Mutating an antibody against a VPS9 domain-containing protein

The target is a VPS9 domain-containing protein from Bacillales, possibly just one domain of it.

Target sequence: MLVEEAKKRIEYLQEYIRMIENYTPTTMEEEAVYLYVQLESVTKVVQELNKKGYRIGNRKLTTVDVSNIIRAKPKDEMHELAKRMFTKNRKRGSRYW

The binder is an antibody Fv, with starting sequences: VH: QVQLQESGPGLVKPSETLSLTCTVSGFSIIFAFLHWVRQAPGKGLEWLGVIKSPENRDYNTPFTSRLTISVDTSKNQFSLKLSSVTAADTAVYYCARTRNRGIAHWGQGTLVTVSS VL: EIVLTQSPDFQSVTPKEKVTITCRASQSISTDLHWYQQKPDQSPKLLIKHASTLQSGIPSRFSGSGSGTDFTLTINSLEAEDAATYYCQQDYSDDYTFGQGTKLEIK

A model of the two together, with the target as the first chain:
């Protein structure tokens, strides 16, 4: 890897850390995208949201609920990143099937 | 330290394209919503549009046919092009960014005058 | 699309008095409303986001409240430095809009 490429990756990771540490989710949707960016697993996000007591009406969240949240039009930079990651991850999964 | 700075011509002729660049420092533009907002002399703030990623932009509806917002990630810059300008486009133009929600960081603004 | 209407357009206020500025949205926007201060020849400054969350470095005399369509910015004890124009702004829709502004002057 060229040194200039490595420096760009370091800057990216430093800004990623700052974004994560300074983000305070206040809604179910914000929490979902915040968790997805870090966990990159819809299943793990569902588990964490249900553990925190989030519900849709009287029922627990499902993987469909979380993927719908992520695919919705982004409201902030965390949502935008989550949607981009989600799109890339689905393309990889589709390629294997 | 986050900074945004507008640059470009201060005078543009009617029917031509207004072109501005915002240079950002203190963070990577990949992780931010980046806005253009303008203010005609003595008037209120008017939101023009946002770039959310190289592939994702939203423009204020009246401007959709004339406005292009683009990003150059290698230069940490984003830009505004407003075509077919008239005197009504005379304003101070601000570049700005959102972090989480709310437009928290603003450039100084640059006056662009549309005059023959 | 979503119109934000501020009241009043202009207010002249004695120092140390309480000032209330309202912002009314043309449809429900939940709490997706933010307040800005702009002094003459300066860039706007974010004061409050999500209707009520005071930003770091903003004096505690500023507060915000409301949800749905009716929102209020309050300055509890006005100081001379608070002479400015105040704007509300929504990001509920992808077509962000600002209110028309409320200009405060000090008597």
């Amino acid at each position: 890897m060229l040194v200039e490429e490595a420096k760009k990756r370091i800057e990216y990771l430093q800004e990623y850390i700052r974004m994560i540490e300074n983000y305070t989710p206040t809604t179910m949707e914000e929490e979902a995208v915040y968790l997805y960016v870090q966990l990159e697993s819809v299943t793990k996000v569902v588990q964490e949201l249900n553990k925190k007591g989030y519900r849709i009406g009287n029922r627990k969240l499902t993987t469909v609920d979380v993927s719908n949240i992520i695919r919705a039009k982004p409201k902030d930079e965390m949502h935008e990143l989550a949607k981009r990651m989600f799109t890339k991850n689905r393309k990889r999964g589709s390629r294997y099937w | 330290q986050v900074q945004l700075q507008e640059s470009g011509p201060g005078l543009v002729k009617p029917s031509e394209t207004l072109s501005l660049t915002c240079t950002v420092s203190g963070f990577s533009i990949i992780f931010a919503f980046l806005h253009w907002v303008r203010q005609a002399p003595g008037k209120g703030l008017e939101w023009l549009g946002v770039i959310k990623s190289p592939e994702n932009r939203d423009y204020n509806t009246p401007f959709t046919s004339r406005l292009t917002i683009s990003v150059d990630t290698s230069k940490n810059q984003f830009s505004l092009k407003l075509s077919s300008v008239t005197a009504a486009d005379t304003a101070v133009y601000y570049c700005a960014r959102t972090r989480n929600r709310g437009i928290a960081h603003w450039g100084q603004g640059t006056l662009v005058t549309v005059s023959s | 699309e979503i119109v934000l209407t501020q009241s009043p357009d202009f207010q002249s206020v004695t120092p140390k008095e309480k000032v209330t500025i309202t912002c009314r949205a043309s449809q429900s926007i939940s709490t997706d409303l933010h307040w800005y201060q702009q002094k003459p020849d300066q860039s706007p400054k974010l004061l409050i986001k999500h209707a009520s969350t005071l930003q770091s470095g903003i004096p505690s005399r500023f507060s915000g409240s409301g949800s749905g369509t009716d929102f209020t910015l309050t300055i509890n004890s006005l100081e001379a430095e608070d002479a400015a124009t105040y704007y509300c702004q929504q990001d509920y829709s992808d077509d962000y809009t600002f209110g028309q502004g409320t200009k405060l002057e000090i008597k």

Numbering is sequential along each chain. The target's site includes a helical face bearing Y12, E15, Y16 and M19, the stretch from Y23 to E30, and a loop from K73 to D76 that leads into a helix bearing E77 and E80. All effects described here are expectations from predicted structures, not measurements, and real binding may differ. Each variant is made from, and compared with, the best design so far, called the template.

Variant 1. Light-chain T to I at position 53 — predicted call: better. In CDR-L2, threonine has no stable contact with the target, whereas isoleucine rests against target T26. The larger, nonpolar side chain probably covers surface that threonine leaves exposed. This variant becomes the template.

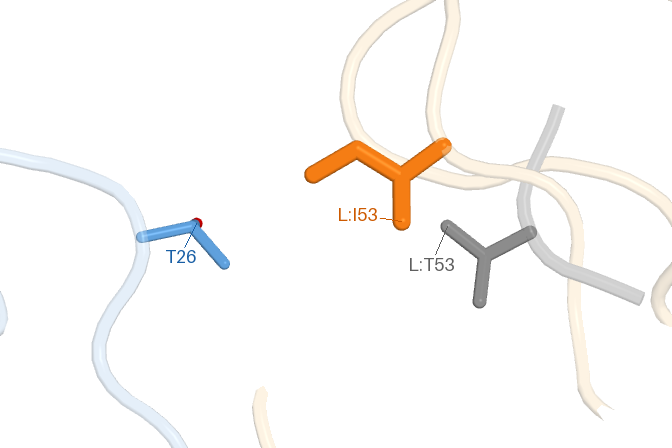
Light-chain T to I at position 53 beside target T26, with the old side chain gray, the new one orange and the target blue. Throughout, dashed lines are the polar contacts of just the one model drawn; the description keeps to bonds found in a majority of the models.

Variant 2. The binder bearing heavy-chain F to R at position 33 and K to H at position 52 is predicted to stick to the target worse than the template. In CDR-H1, F33 lies against target P74 through E77 and E80. Arginine hydrogen-bonds to the loop's backbone but no longer packs against P74 or E80. In CDR-H2, histidine trades lysine's hydrogen bond to the target P74 backbone for one to E80. Lost aromatic packing may outweigh the new polar contacts, although neither mutation is tested alone. The template stays.

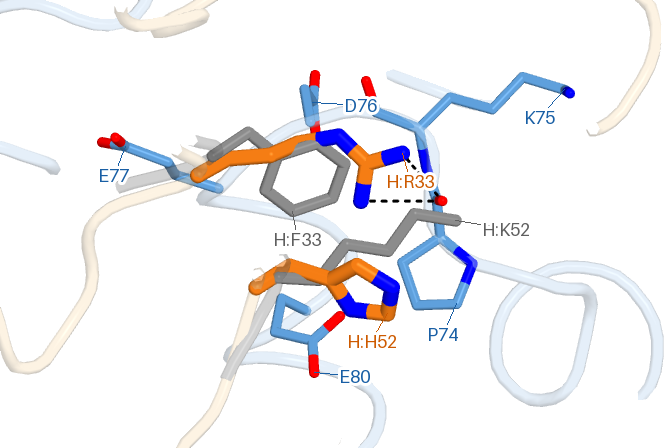
Heavy-chain F to R at position 33 and K to H at position 52, with target P74 through E77 and E80.

Variant 3. In silico, with heavy-chain R to K at position 101 and light-chain D to E at position 32, affinity falls far below the template's. In CDR-H3, R101 forms a salt bridge with target E30 and lies against K75 and D76, while D32 in CDR-L1 only grazes K75. The variant cannot be placed reliably on the target, so its contacts offer no explanation. Both mutations preserve charge, which suggests that side-chain shape or reach matters too. Neither is kept.

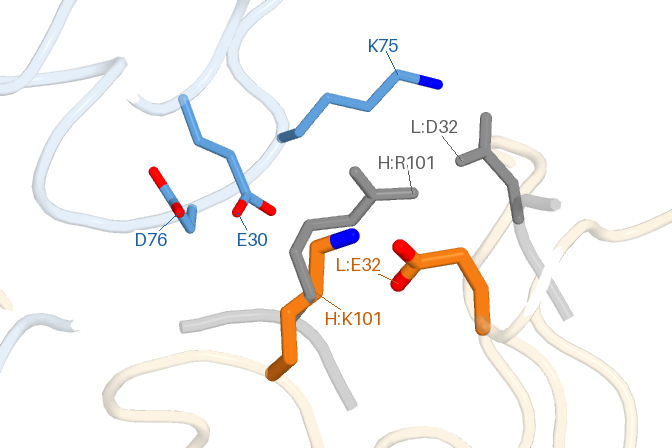
Heavy-chain R to K at position 101 and light-chain D to E at position 32, with target E30, K75 and D76.

Variant 4. Heavy-chain F to R at position 31 — predicted call: worse. This CDR-H1 phenylalanine nestles among target Y12, E15, Y16, M19 and L81, of which arginine retains only Y12. A flexible, charged side chain seems a poor substitute for a ring on this largely hydrophobic patch. The template keeps F31.

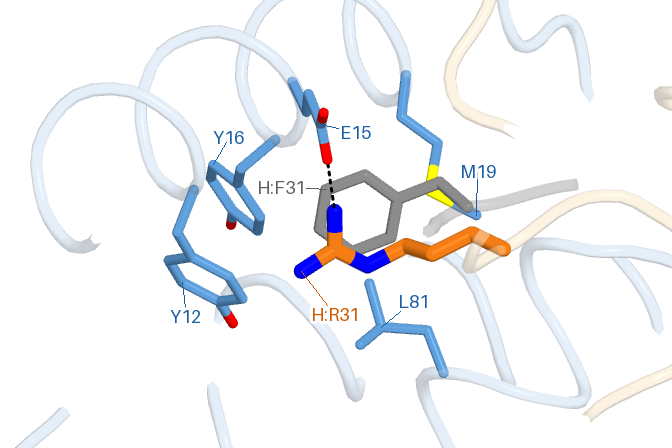
Heavy-chain F to R at position 31, with target Y12, E15, Y16, M19 and L81.

Variant 5. The binder bearing heavy-chain K to R at position 52 and light-chain Y to I at position 92 is expected to hold the target better than the template. Arginine gives up lysine's hydrogen bond to the target P74 backbone, but leans on P74 and forms a salt bridge with E80. In CDR-L3, position 92 bonds to target K75 through its own backbone with either side chain. The salt bridge is a plausible source of the gain, though the mutations are not separated. Both are carried forward.

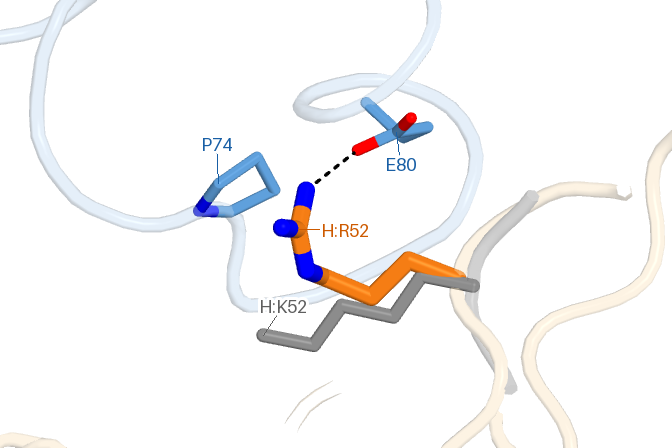
Heavy-chain K to R at position 52, with target P74 and E80.

Variant 6. In silico, heavy-chain T to Q at position 98 improves affinity over the template. Threonine in CDR-H3 sits against target D76, while glutamine hydrogen-bonds to the backbone of K75. Nearby, heavy-chain N100 gains a hydrogen bond to target D76 and loses one to the T24 backbone. The longer, neutral amide probably suits the loop because it can reach its backbone. Q98 joins the template.

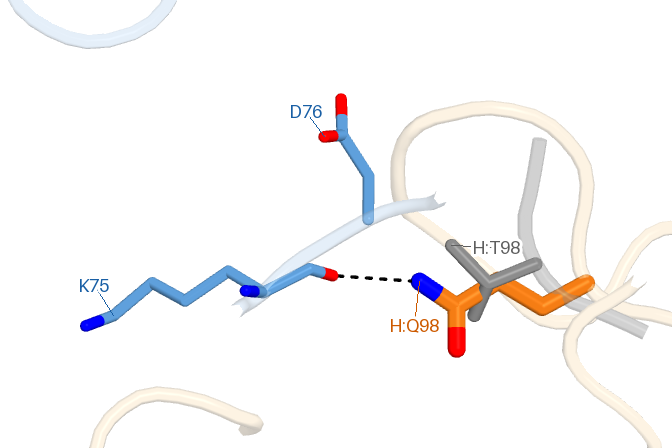
Heavy-chain T to Q at position 98, with target K75 and D76.

Variant 7. Light-chain I to Y at position 53 and I to D at position 92 — predicted call: no real difference. Tyrosine rests on target T26, as isoleucine does. I92 only brushes target K75 in the current template, and aspartate makes a backbone hydrogen bond to it. Both positions appear tolerant, though opposing effects could cancel. The template is unchanged.

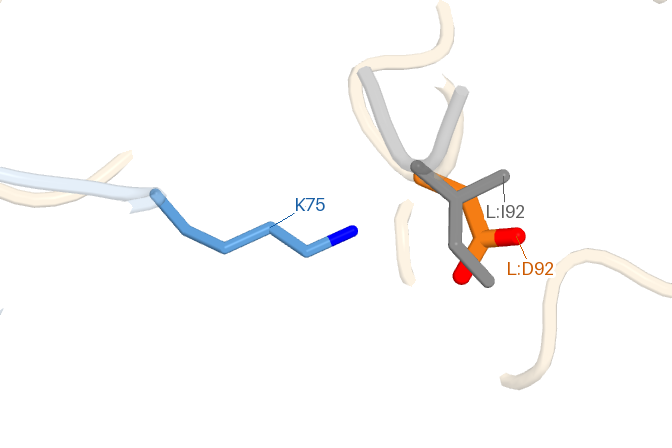
Light-chain I to D at position 92, with target K75.

Variant 8. The binder bearing heavy-chain E to R at position 55 and light-chain I to Y at position 92 is predicted to stick about as well as the template. Position 55 in CDR-H2 makes no lasting target contact with either charge. The restored tyrosine bonds through its backbone to target K75. That its return changes so little hints that heavy-chain R52 drives the gain in variant 5. Neither mutation is adopted.

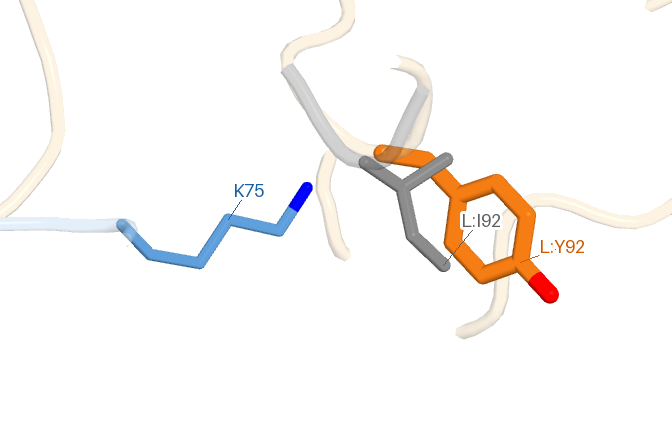
Light-chain I to Y at position 92, with target K75.

Variant 9. In silico, light-chain D to E at position 94 leaves affinity on par with the template. Either acid in CDR-L3 lies against target K73 and forms a salt bridge with it, so the flexible lysine seems to accommodate both lengths. Light-chain I53 loses its contact with target T26, at no evident cost. D94 stays.

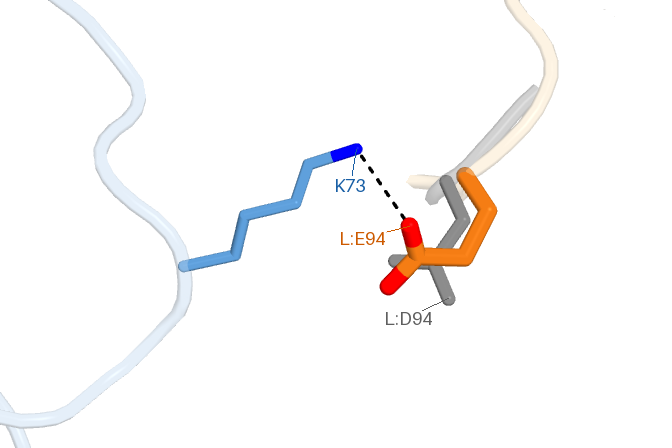
Light-chain D to E at position 94, with target K73.

Variant 10. Heavy-chain F to N at position 33 — predicted call: worse. Where phenylalanine spans target P74 through E77 and E80, asparagine only skims K75 through E77. Heavy-chain R52 also loses its salt bridge with target E80. The ring probably both covers the loop and helps position its neighbour, and the template retains it.

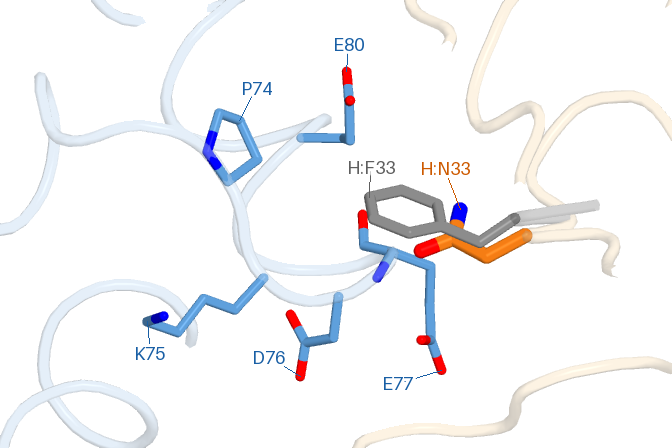
Heavy-chain F to N at position 33, with target P74 through E77 and E80.

Variant 11. The binder bearing heavy-chain Q to D at position 98 and light-chain I to V at position 92 is expected to stick far worse than the template. Beforehand, Q98 bonds to the target K75 backbone and I92 scarcely meets K75. Afterwards, no trustworthy arrangement of the complex emerges. Aspartate lacks glutamine's hydrogen-bond donor and would bring negative charge near target D76, which makes it the likelier cause, but valine cannot be excluded. Both are dropped.

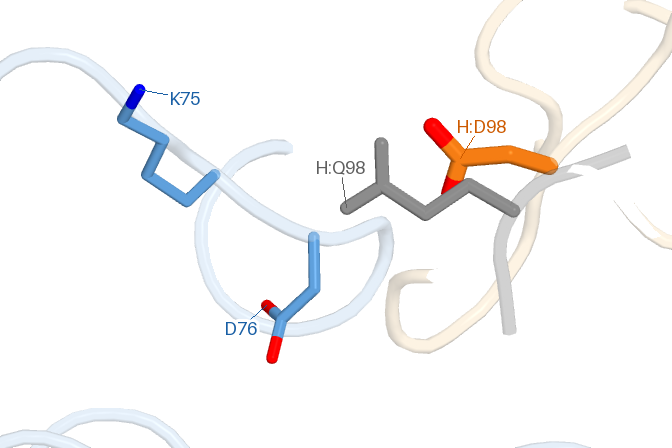
Heavy-chain Q to D at position 98, with target K75 and D76.

Variant 12. In silico, with heavy-chain R to D at position 101 and light-chain D to N at position 94, affinity declines steeply from the template's. In the template, R101 lies along target K75 and D94 pairs with K73. The variant's placement is too uncertain to assign contacts. An acid near target E30 and D76 may be repelled, and asparagine cannot form a salt bridge, so either mutation could contribute. The template stands.

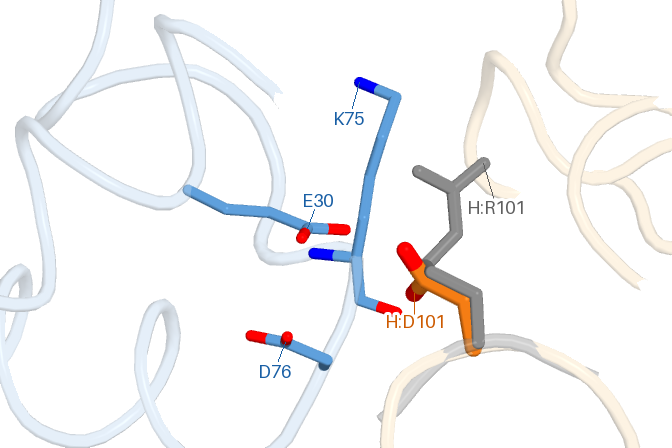
Heavy-chain R to D at position 101, laid onto the template's pose, with target E30, K75 and D76.

Variant 13. Heavy-chain S to H at position 28 and R to N at position 52 — predicted call: far worse. In CDR-H1, histidine keeps serine's contact with target E15 and adds E11. Asparagine, however, loses arginine's contact with target P74 and hardly reaches E80, which also loses its packing with heavy-chain F33 and its hydrogen bond with N56. The disruption around E80 is the more likely cause. Neither mutation is kept.

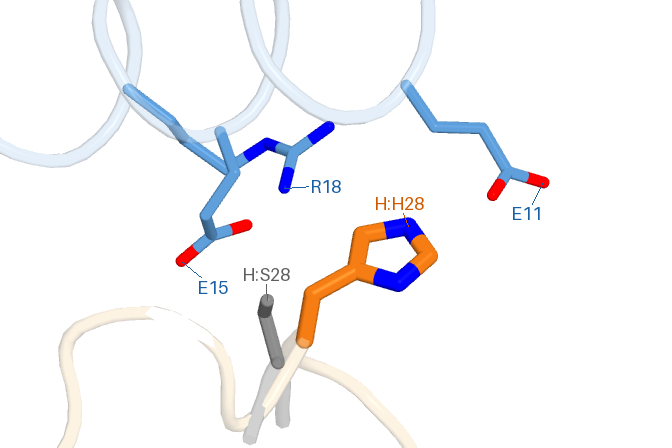
Heavy-chain S to H at position 28, with target E11, E15 and R18.

Variant 14. The binder bearing heavy-chain S to K at position 28 is predicted to hold the target about as well as the template. Lysine keeps the contact with target E15 and adds a salt bridge with E11. Elsewhere, heavy-chain R52 and D58 and light-chain I53 stop packing against target P74, K73 and T26, respectively. These losses may offset the bridge, or it may be worth little. S28 remains.

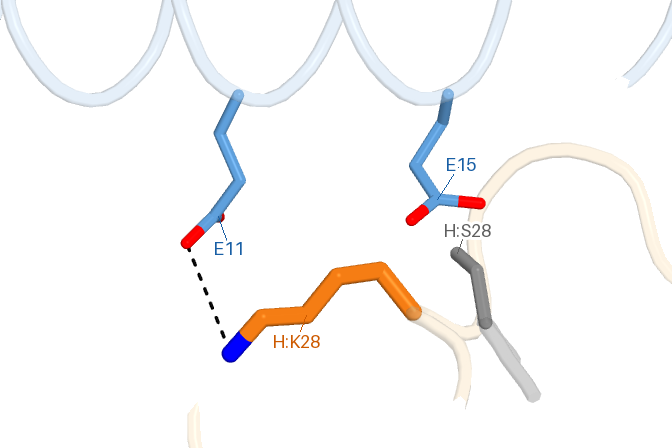
Heavy-chain S to K at position 28, with target E11 and E15.

Variant 15. In silico, light-chain I to T at position 53 lowers affinity relative to the template. This reversal of variant 1 removes the contact with target T26, supporting the case for a larger, less polar side chain. That contact may not be the whole explanation, since variants 9 and 14 lose it without a clear penalty. I53 stays.

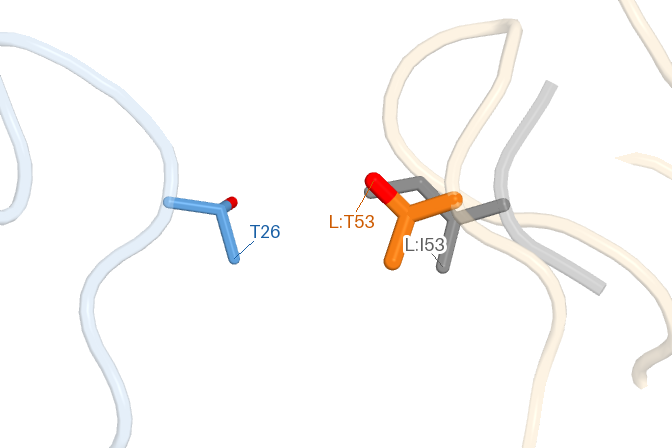
Light-chain I to T at position 53, with target T26.

Variant 16. Heavy-chain F to W at position 31 — predicted call: worse. Tryptophan touches target Y12, E15, Y16 and M19, as phenylalanine does, and also L81, while heavy-chain R52 slips off target P74. These contacts do not clearly explain the decline, although the bulkier ring may shift how the antibody sits. The template keeps F31.

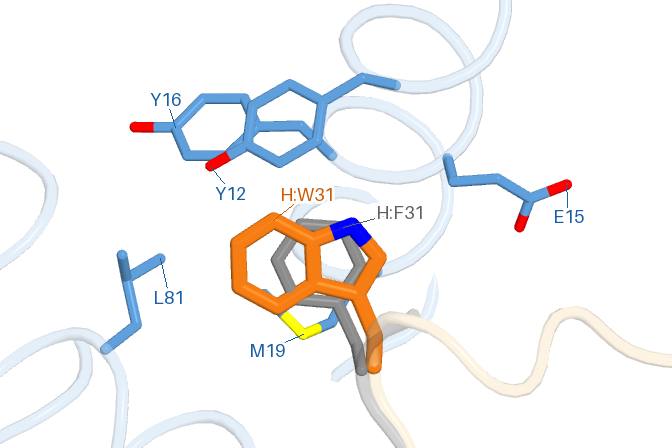
Heavy-chain F to W at position 31, with target Y12, E15, Y16, M19 and L81.

The best design overall is variant 6. It carries heavy-chain K to R at position 52 and T to Q at position 98, with light-chain T to I at position 53 and Y to I at position 92. It is predicted to bind far better than the starting design, with moderate confidence in the modelled interface.

Final sequences: VH: QVQLQESGPGLVKPSETLSLTCTVSGFSIIFAFLHWVRQAPGKGLEWLGVIRSPENRDYNTPFTSRLTISVDTSKNQFSLKLSSVTAADTAVYYCARQRNRGIAHWGQGTLVTVSS VL: EIVLTQSPDFQSVTPKEKVTITCRASQSISTDLHWYQQKPDQSPKLLIKHASILQSGIPSRFSGSGSGTDFTLTINSLEAEDAATYYCQQDISDDYTFGQGTKLEIK

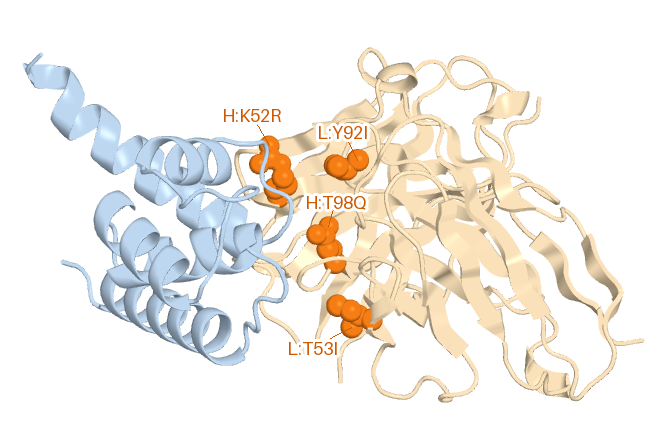
The whole final complex, with the target pale blue, the binder pale orange and the side chains that differ from the start as orange spheres.

For this target, the predictions favor phenylalanine at heavy-chain position 31, on the hydrophobic helical face, and at position 33, across target P74 through E80. Around these rings they favor heavy-chain R52 to pair with target E80 and a neutral heavy-chain Q98 to reach the K75 backbone. Heavy-chain R101 is best retained, although it is only ever replaced alongside another mutation. Light-chain position 53 prefers isoleucine, or perhaps tyrosine, beside target T26, and either acid serves at light-chain position 94 opposite target K73. Heavy-chain positions 28 and 55 and light-chain position 92 look more permissive. The predictions argue against a charged or larger residue at heavy-chain position 31 and a small polar one at 33. Less certainly, because the evidence comes from paired mutations, they also disfavor shorter side chains at heavy-chain position 52 and acids at 98 or 101.